Student: How does a nanobody grip a site where exposed strand backbone and hydrophobic side chains lie among many acidic groups? That is the problem posed by this DUF7684 domain-containing protein from Cytophagales.

The target is: MEGIINNRLVKLVEYSTENNWSDQLPNKDWLCILVANDMPRRYIDEVISKIIAKDVGYVCAIGNQAELAHDLVDEEISFRYAEIEKTYLPNHTIVTTWHNDYEDGIWFALLAADSEEFKIKEVVIFAMIDGHETKRVKACLEKKKMKSQI

The starting nanobody is: QVQLQESGGGLVQPGGSLRLSCAASGFTVKSYSMGWFRQAPGKEREFVAASDSYRGRTNYADSVKGRFTISTDNAKNTVYLQMNSLNSGDTAVYYCAASEAHSSYLDSAGLYHYWGQGTQVTVSS

Here is the predicted structure of the unmutated complex.
Amino acid sequence: MEGIINNRLVKLVEYSTENNWSDQLPNKDWLCILVANDMPRRYIDEVISKIIAKDVGYVCAIGNQAELAHDLVDEEISFRYAEIEKTYLPNHTIVTTWHNDYEDGIWFALLAADSEEFKIKEVVIFAMIDGHETKRVKACLEKKKMKSQI
Amino acid sequence: QVQLQESGGGLVQPGGSLRLSCAASGFTVKSYSMGWFRQAPGKEREFVAASDSYRGRTNYADSVKGRFTISTDNAKNTVYLQMNSLNSGDTAVYYCAASEAHSSYLDSAGLYHYWGQGTQVTVSS
């Protein structure tokens, strides 16, 4: 499940209301692949708040809520930037993308995404999806591992 | 599979106009983010213009706003860069770029994975 692809440490973290998944997140030099299907907005808002607090540098959204999740990240960044009261916002740009296809989005995040402000050292696949869709994501990841070993 | 082929470059006088074309294959330009970048001798590649036809968004570098227009022809799967009021600062190799990613950051070269070979534009006095 986890491994090194394109010199990036890859982890999968699953959303849960029953554990402190945010402790599994990096705190610098990382990209989040946010995978969201049919989630209530309040859970997406929670995840966005916590990944920003962990200095996420790049967010690639996939799943049937990809566009919504992308827009919510951009809206939260814009809100915090304009806010008079201090809410933490990293000094670096948080680049956001969304993708219509799991395989394309995972490929982009692992192999194509790049930042001028930091080197992407870790990629977290953050799963807000059911077990069937998690299996699809893992299958895409295994394809990329096999290609990288050739 | 994905290929981008630029054309329409050439020599033009200051104040003149050119239209660059980027013919795409292996994907539908309507579904992708499309950009134009340029690189002058001895300089780093810089952003010129980009569009995301899916959302109807465009972005332009400040140096070309009001003079350049990016557009698409979905039937021909082609992206254009109309360049008006050209000056010597516009002399460069112009590159077409494409990405399946959608983003508010269309001006970031790191967004784009696919690149054409470039077409030379020369503005001579």

Tutor: It has to cover nonpolar surface while leaving polar groups with partners or water. The structures and binding outcomes here come from a model, so experiments might disagree. Numbering is sequential along each chain, not an antibody scheme, and each round is compared with the reference, the best design so far.

Student: What does S99E do, in CDR3? The binder's Ser99 only grazes the target's Phe108.

Tutor: The variant is predicted to bind far worse, so the starting design remains the reference. No reliable pose emerges, but a longer, charged side chain plausibly fits badly beside that aromatic ring.

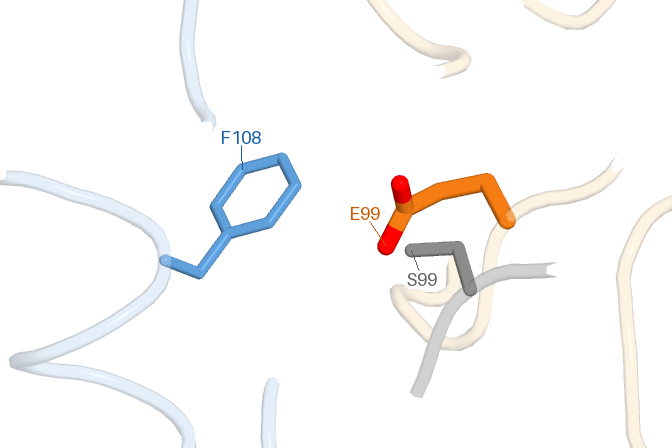
S99E beside target Phe108, with the old side chain gray, the new one orange and target residues blue. Throughout, dashed lines are the polar contacts of just the one model drawn; some don't hold up in repeat predictions, and the text doesn't count them.

Student: What about R55K with L111I? Arg55 in CDR2 rests on target Glu67 and forms salt bridges with it and Asp71, while Leu111 in CDR3 brushes target Thr97 and Phe108.

Tutor: Predicted binding is about the same, and neither is kept. Lys55 bridges only to Glu67, and Ile111 adds faint contacts with target Tyr58 and Val95. Preserving charge and hydrophobic character may be why the pair is tolerated.

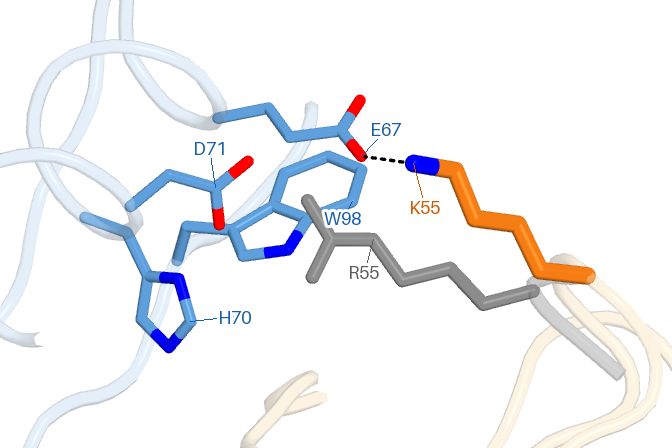
R55K with target Glu67, His70, Asp71 and Trp98.

Student: And S104A with Y114K, both in CDR3? Ser104 hydrogen-bonds to target Asp74, and Tyr114 skims target Trp107.

Tutor: Again the prediction hardly moves, and the reference stands. Ala104 loses the hydrogen bond, Lys114 has no lasting contact, and Arg55 stops packing against Glu67. New contacts from binder Ala109, Gly110 and His113 may compensate.

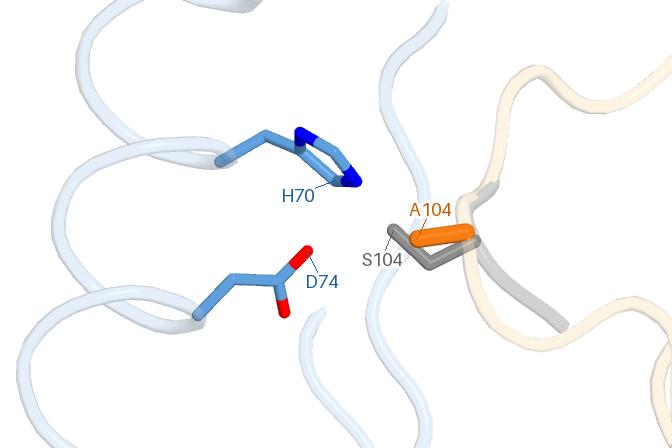
S104A with target His70 and Asp74.

Student: Next come Y105F and L111Y. Tyr105 in CDR3 lies against target Thr93 and Val95 and hydrogen-bonds to the backbone of Ile94. Leu111 lightly touches Thr97 and Phe108.

Tutor: This pair is predicted to bind worse and is dropped. Tyr111 settles on target Val95 and Thr97, but Phe105 loses steady contact, and Arg55 loses its bridge to Asp71. The missing hydroxyl, the added bulk or both could be responsible.

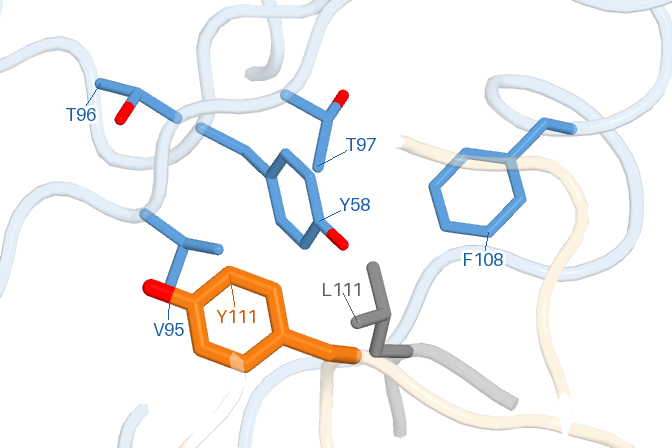
L111Y with target Tyr58, Val95, Thr97 and Phe108.

Student: What happens with E100V? The binder's Glu100, in CDR3, hydrogen-bonds to target His99 and sits against target Asp104, which is also negative.

Tutor: It is predicted to bind better and becomes the reference. Val100 nestles against target Asp104, Trp107 and Phe108. Binder Tyr54 also gains packing with target Asn100, and binder His113 with Phe108. Removing charge repulsion and covering aromatic surface probably outweigh the lost hydrogen bond.

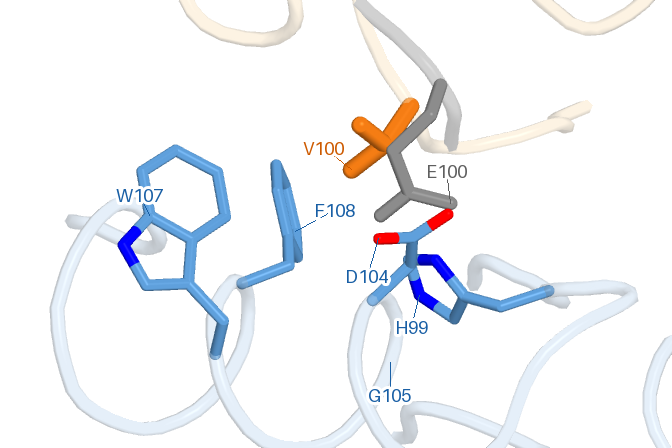
E100V with target His99, Asp104, Trp107 and Phe108.

Student: On that background, how do R55V and S104L fare? Arg55 pairs with target Glu67 and Asp71, and Ser104 with Asp74.

Tutor: They are predicted to bind worse, so both revert. Val55 meets target Trp98, Leu104 only grazes His70 and Asp74, and binder Val100 and Tyr105 lose some contacts. The likely cost is that nonpolar side chains leave those acids without partners.

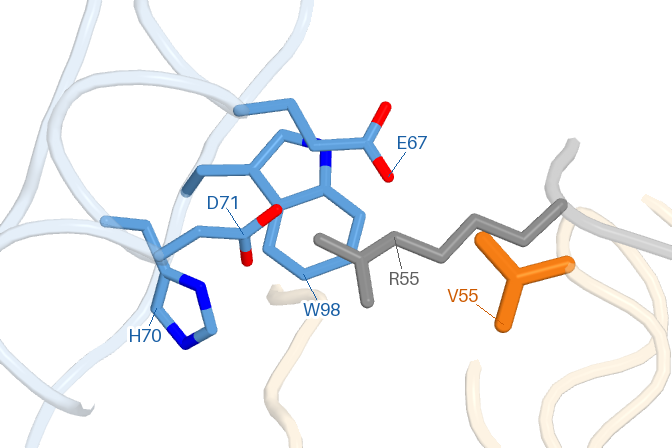
R55V with target Glu67, His70, Asp71 and Trp98.

Student: What of R55Y with V100H? Arg55 has its salt bridges, and Val100 covers target Asp104, Trp107 and Phe108.

Tutor: The reference holds, as this design is predicted to bind worse. Tyr55 packs against and hydrogen-bonds to target Glu67 and Trp98. His100 keeps valine's neighbours, while Tyr54 stops packing against target Asn100. Neutral hydrogen bonds may not replace salt bridges, though the more polar histidine could also contribute.

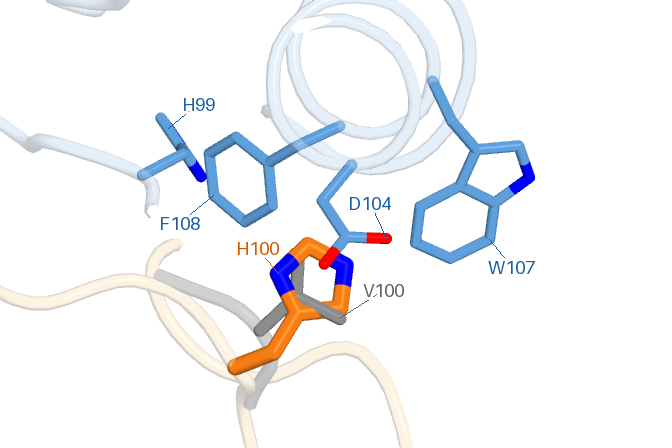
V100H with target His99, Asp104, Trp107 and Phe108.

Student: How about A101E with L111V? Ala101 in CDR3 sits against target Thr97 and Phe108, which Leu111 just reaches.

Tutor: Predicted binding is far worse, with no dependable pose, and the pair is discarded. Glutamate probably brings too much size and charge to a spot that suits a methyl group, but its effect is not separated from valine's.

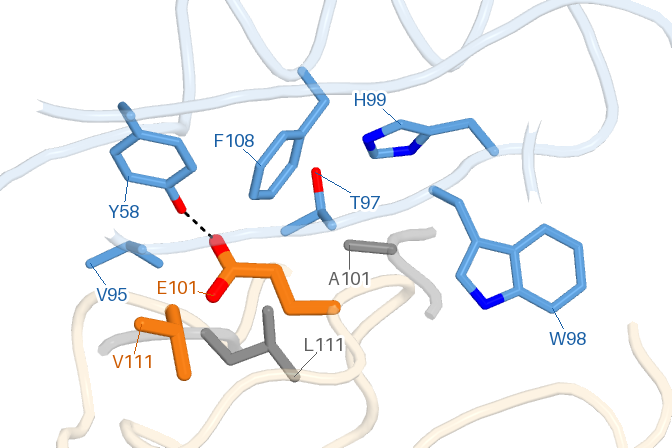
A101E and L111V with target Val95, Thr97 and Phe108.

Student: And R55G with V100M? These replace the partner of target Glu67 and Asp71, and the valine on Asp104, Trp107 and Phe108.

Tutor: The result is predicted to bind worse and is set aside. Gly55 makes no stable contact, and Met100 keeps Asp104 and Trp107 but misses Phe108. Tyr105 gains packing with target Thr96, while Tyr54 loses it with Asn100. Every round so far that removes the charge at binder position 55 fares worse, although always alongside another substitution.

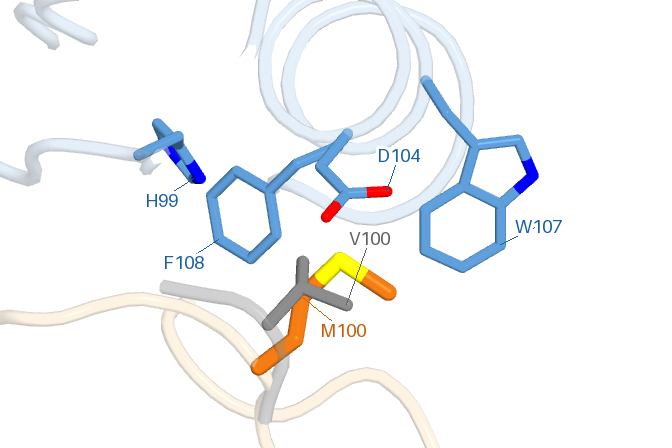
V100M with target His99, Asp104, Trp107 and Phe108.

Student: What does L111Y do alone, given leucine's light contact with target Thr97 and Phe108?

Tutor: It is predicted to bind far worse and gives no trustworthy pose, so leucine stays. Light contact need not mean spare room, and the ring may crowd the loop. The contacts do not explain why the earlier design carrying Tyr111 still finds a pose.

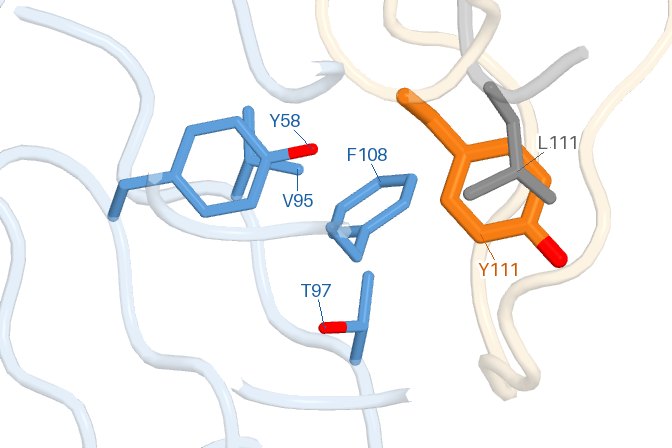
L111Y with target Tyr58, Val95, Thr97 and Phe108.

Student: Then Y54N with S103E? Tyr54 in CDR2 leans on target Trp98 and Asn100, hydrogen-bonding to the latter. Ser103 in CDR3 bonds to the backbone of target Thr96 and touches Thr97.

Tutor: Together they are predicted to bind worse, and neither carries forward. Asn54 keeps the hydrogen bond without the packing, and Glu103 only brushes target His70 and Thr96. Binder Tyr105 and His113 also lose contacts, which suggests that CDR3 sits less snugly.

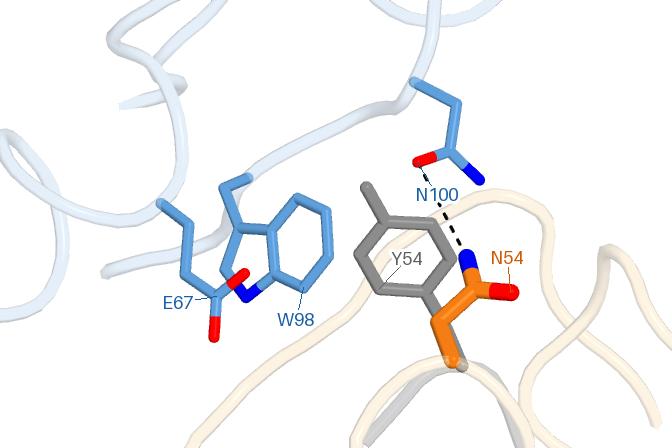
Y54N with target Glu67, Trp98 and Asn100.

Student: What about D52E in CDR2 with G110L in CDR3? Neither original residue touches the target consistently.

Tutor: This design is predicted to bind better, and both substitutions enter the reference. Leu110 lies against Ser115 and Glu116 in a target loop, while Glu52 just reaches target Trp98. The added leucine packing seems the likelier cause, though neither change is tested alone.

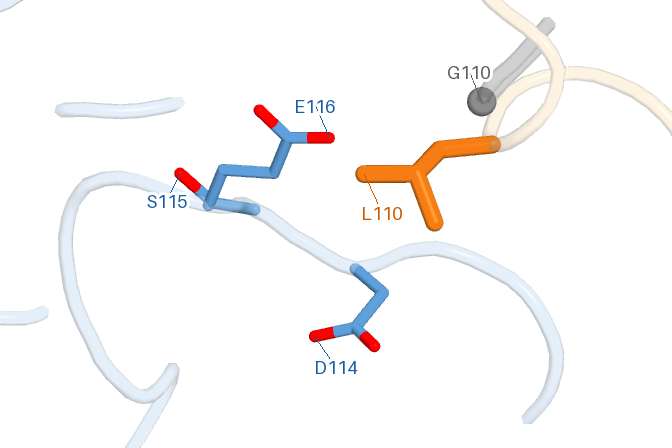
G110L with target Asp114, Ser115 and Glu116.

Student: From there, what do A101G and L110P do? Ala101 contacts target Thr97 and Phe108, and Leu110 contacts Ser115 and Glu116.

Tutor: They make predicted binding far worse, leaving no reliable pose, and are rejected. Glycine removes a packing methyl and adds flexibility, while proline restricts the backbone. Either could upset the shape of CDR3.

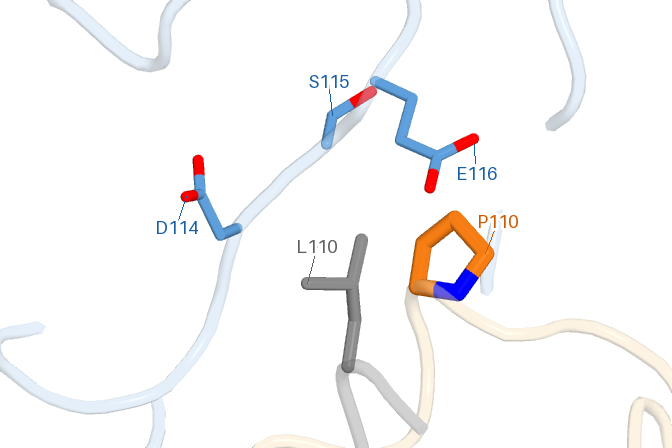
L110P with target Asp114, Ser115 and Glu116.

Student: And Y105N with H113N? Tyr105 engages target Thr93, Ile94 and Val95, and His113 in CDR3 covers target Trp107, Phe108 and Ala112.

Tutor: That variant is predicted to bind worse and is not kept. Asn105 touches Val95 and bonds to the backbone of target Thr96, Asn113 retains only Trp107, and Val100 slips off target Asp104. The smaller side chains probably cover too little surface.

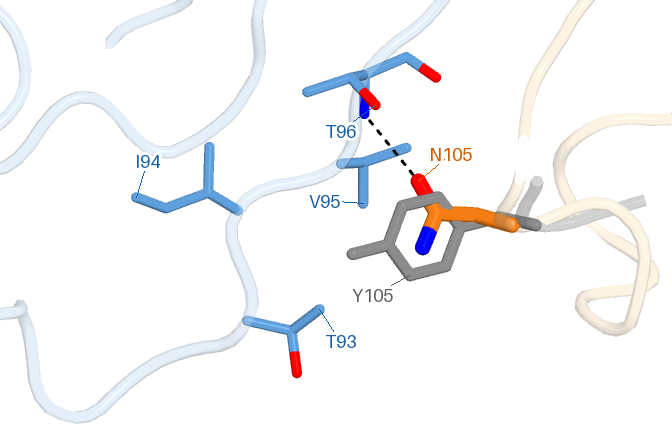
Y105N with target Thr93, Ile94, Val95 and Thr96.

Student: What about Y105S alone, replacing the same ring on Thr93 and Val95 and its bond to Ile94?

Tutor: It too is predicted to bind worse, so tyrosine remains. Ser105 has no persistent contact, suggesting that a hydroxyl needs the ring's reach and packing to be useful here.

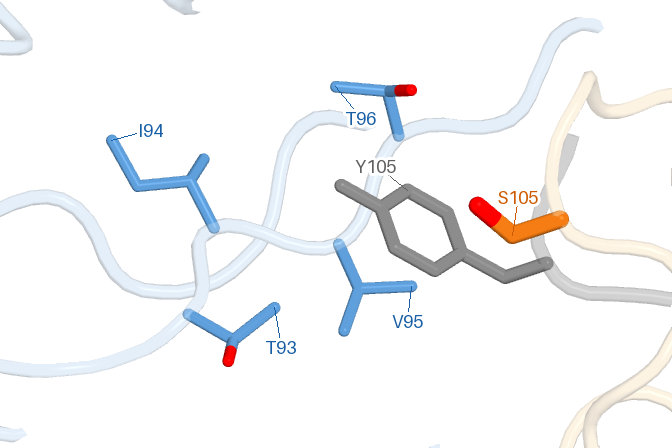
Y105S with target Thr93, Ile94, Val95 and Thr96.

Student: How do Y54F and V100I compare? In this reference, Tyr54 rests on target Trp98, and Val100 meets Asp104, Trp107 and Phe108, with a backbone hydrogen bond to target His99.

Tutor: Binding is predicted to be essentially unchanged, and the reference stays. Phe54 and Ile100 keep the same packing partners, although the His99 bond is absent. Nonpolar contact appears to be the main job at both positions.

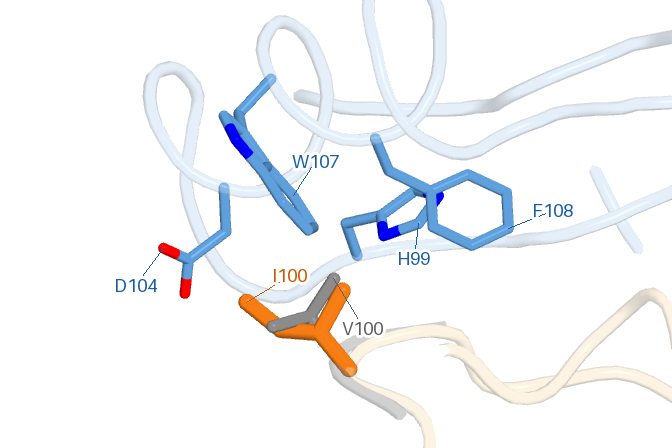
V100I with target His99, Asp104, Trp107 and Phe108.

Student: What follows from Y105W with L110W? Tyr105 holds target Thr93 through Val95, and Leu110 lies on Ser115 and Glu116.

Tutor: The pair is predicted to bind far worse and is dropped. Trp105 keeps the packing but lacks the Ile94 bond, while Trp110 touches and hydrogen-bonds to Glu116 but leaves Ser115. Bulk may strain the loop, since these contact changes hardly explain so large a loss.

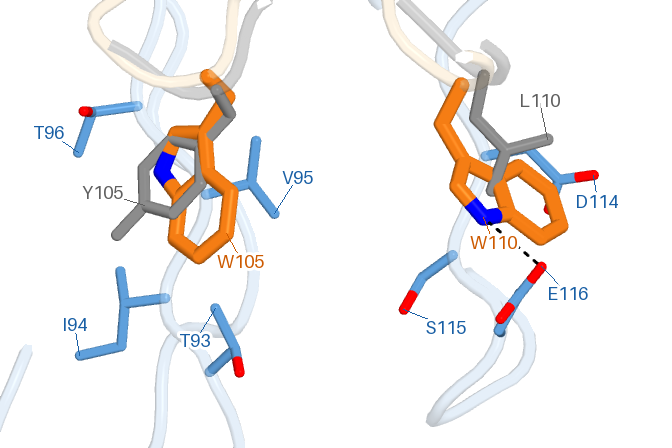
Y105W and L110W with target Thr93, Ile94, Val95, Ser115 and Glu116.

Student: And S108L with A109R, in CDR3? Neither Ser108 nor Ala109 has a steady target contact.

Tutor: With both, the nanobody is predicted to bind better, making it the new reference. Leu108 reaches target Val95 and Arg109 forms a salt bridge with target Glu116, though Val100 loses its packing with Asp104. Extra hydrophobic cover and charge pairing may both help.

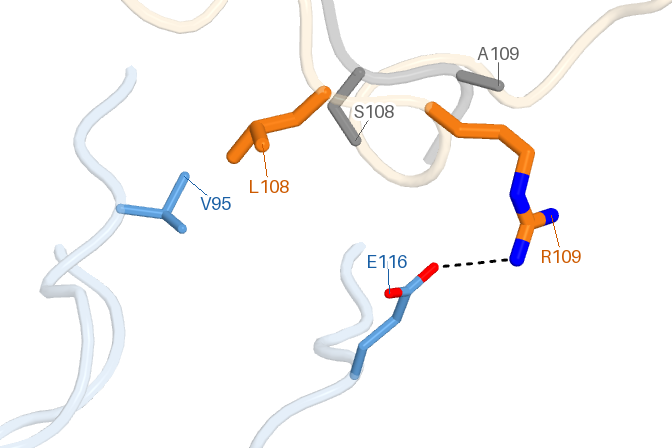
S108L and A109R with target Val95 and Glu116.

Student: Which design comes out best overall?

Tutor: That one, carrying D52E, E100V, S108L, A109R and G110L. It is predicted to bind far better than the start, with a confidently modelled interface.

Its sequence is: QVQLQESGGGLVQPGGSLRLSCAASGFTVKSYSMGWFRQAPGKEREFVAASESYRGRTNYADSVKGRFTISTDNAKNTVYLQMNSLNSGDTAVYYCAASVAHSSYLDLRLLYHYWGQGTQVTVSS

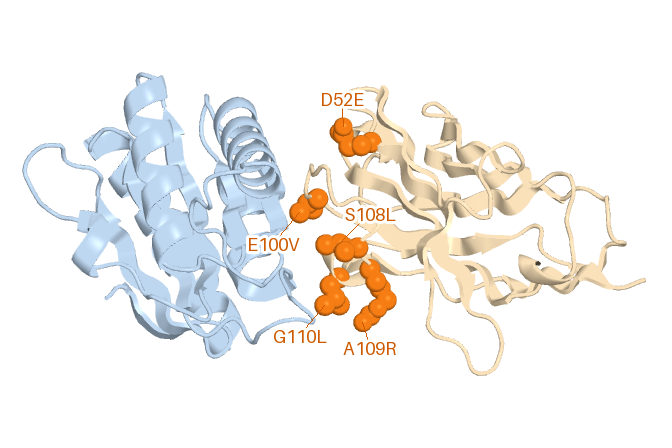
The whole final complex, with the target pale blue, the binder pale orange and side chains that differ from the start as orange spheres.

Student: So what does this target want from a binder?

Tutor: The predictions favor a CDR3 laid along the target's strand. Small Ala101 fits against Thr97 and Phe108, His102 pairs backbone to backbone with Trp98, and Ser103 and Tyr105 bond to the backbones of Thr96 and Ile94. The target's Trp107 and Phe108 suit a branched hydrophobic residue at binder position 100, together with His113, and its Trp98 suits an aromatic ring at position 54.

Around that core, they favor positive side chains at binder positions 55 and 109, facing target Glu67, Asp71 and Glu116, and leucines at 108 and 110. They disfavor glutamate at binder positions 99, 100, 101 and 103, tyrosine at 111, loss of the charge at 55, replacing Tyr105, and glycine at 101 combined with proline at 110. Much of this rests on paired substitutions, so the clearest lessons are those isolated at positions 99, 100, 105 and 111.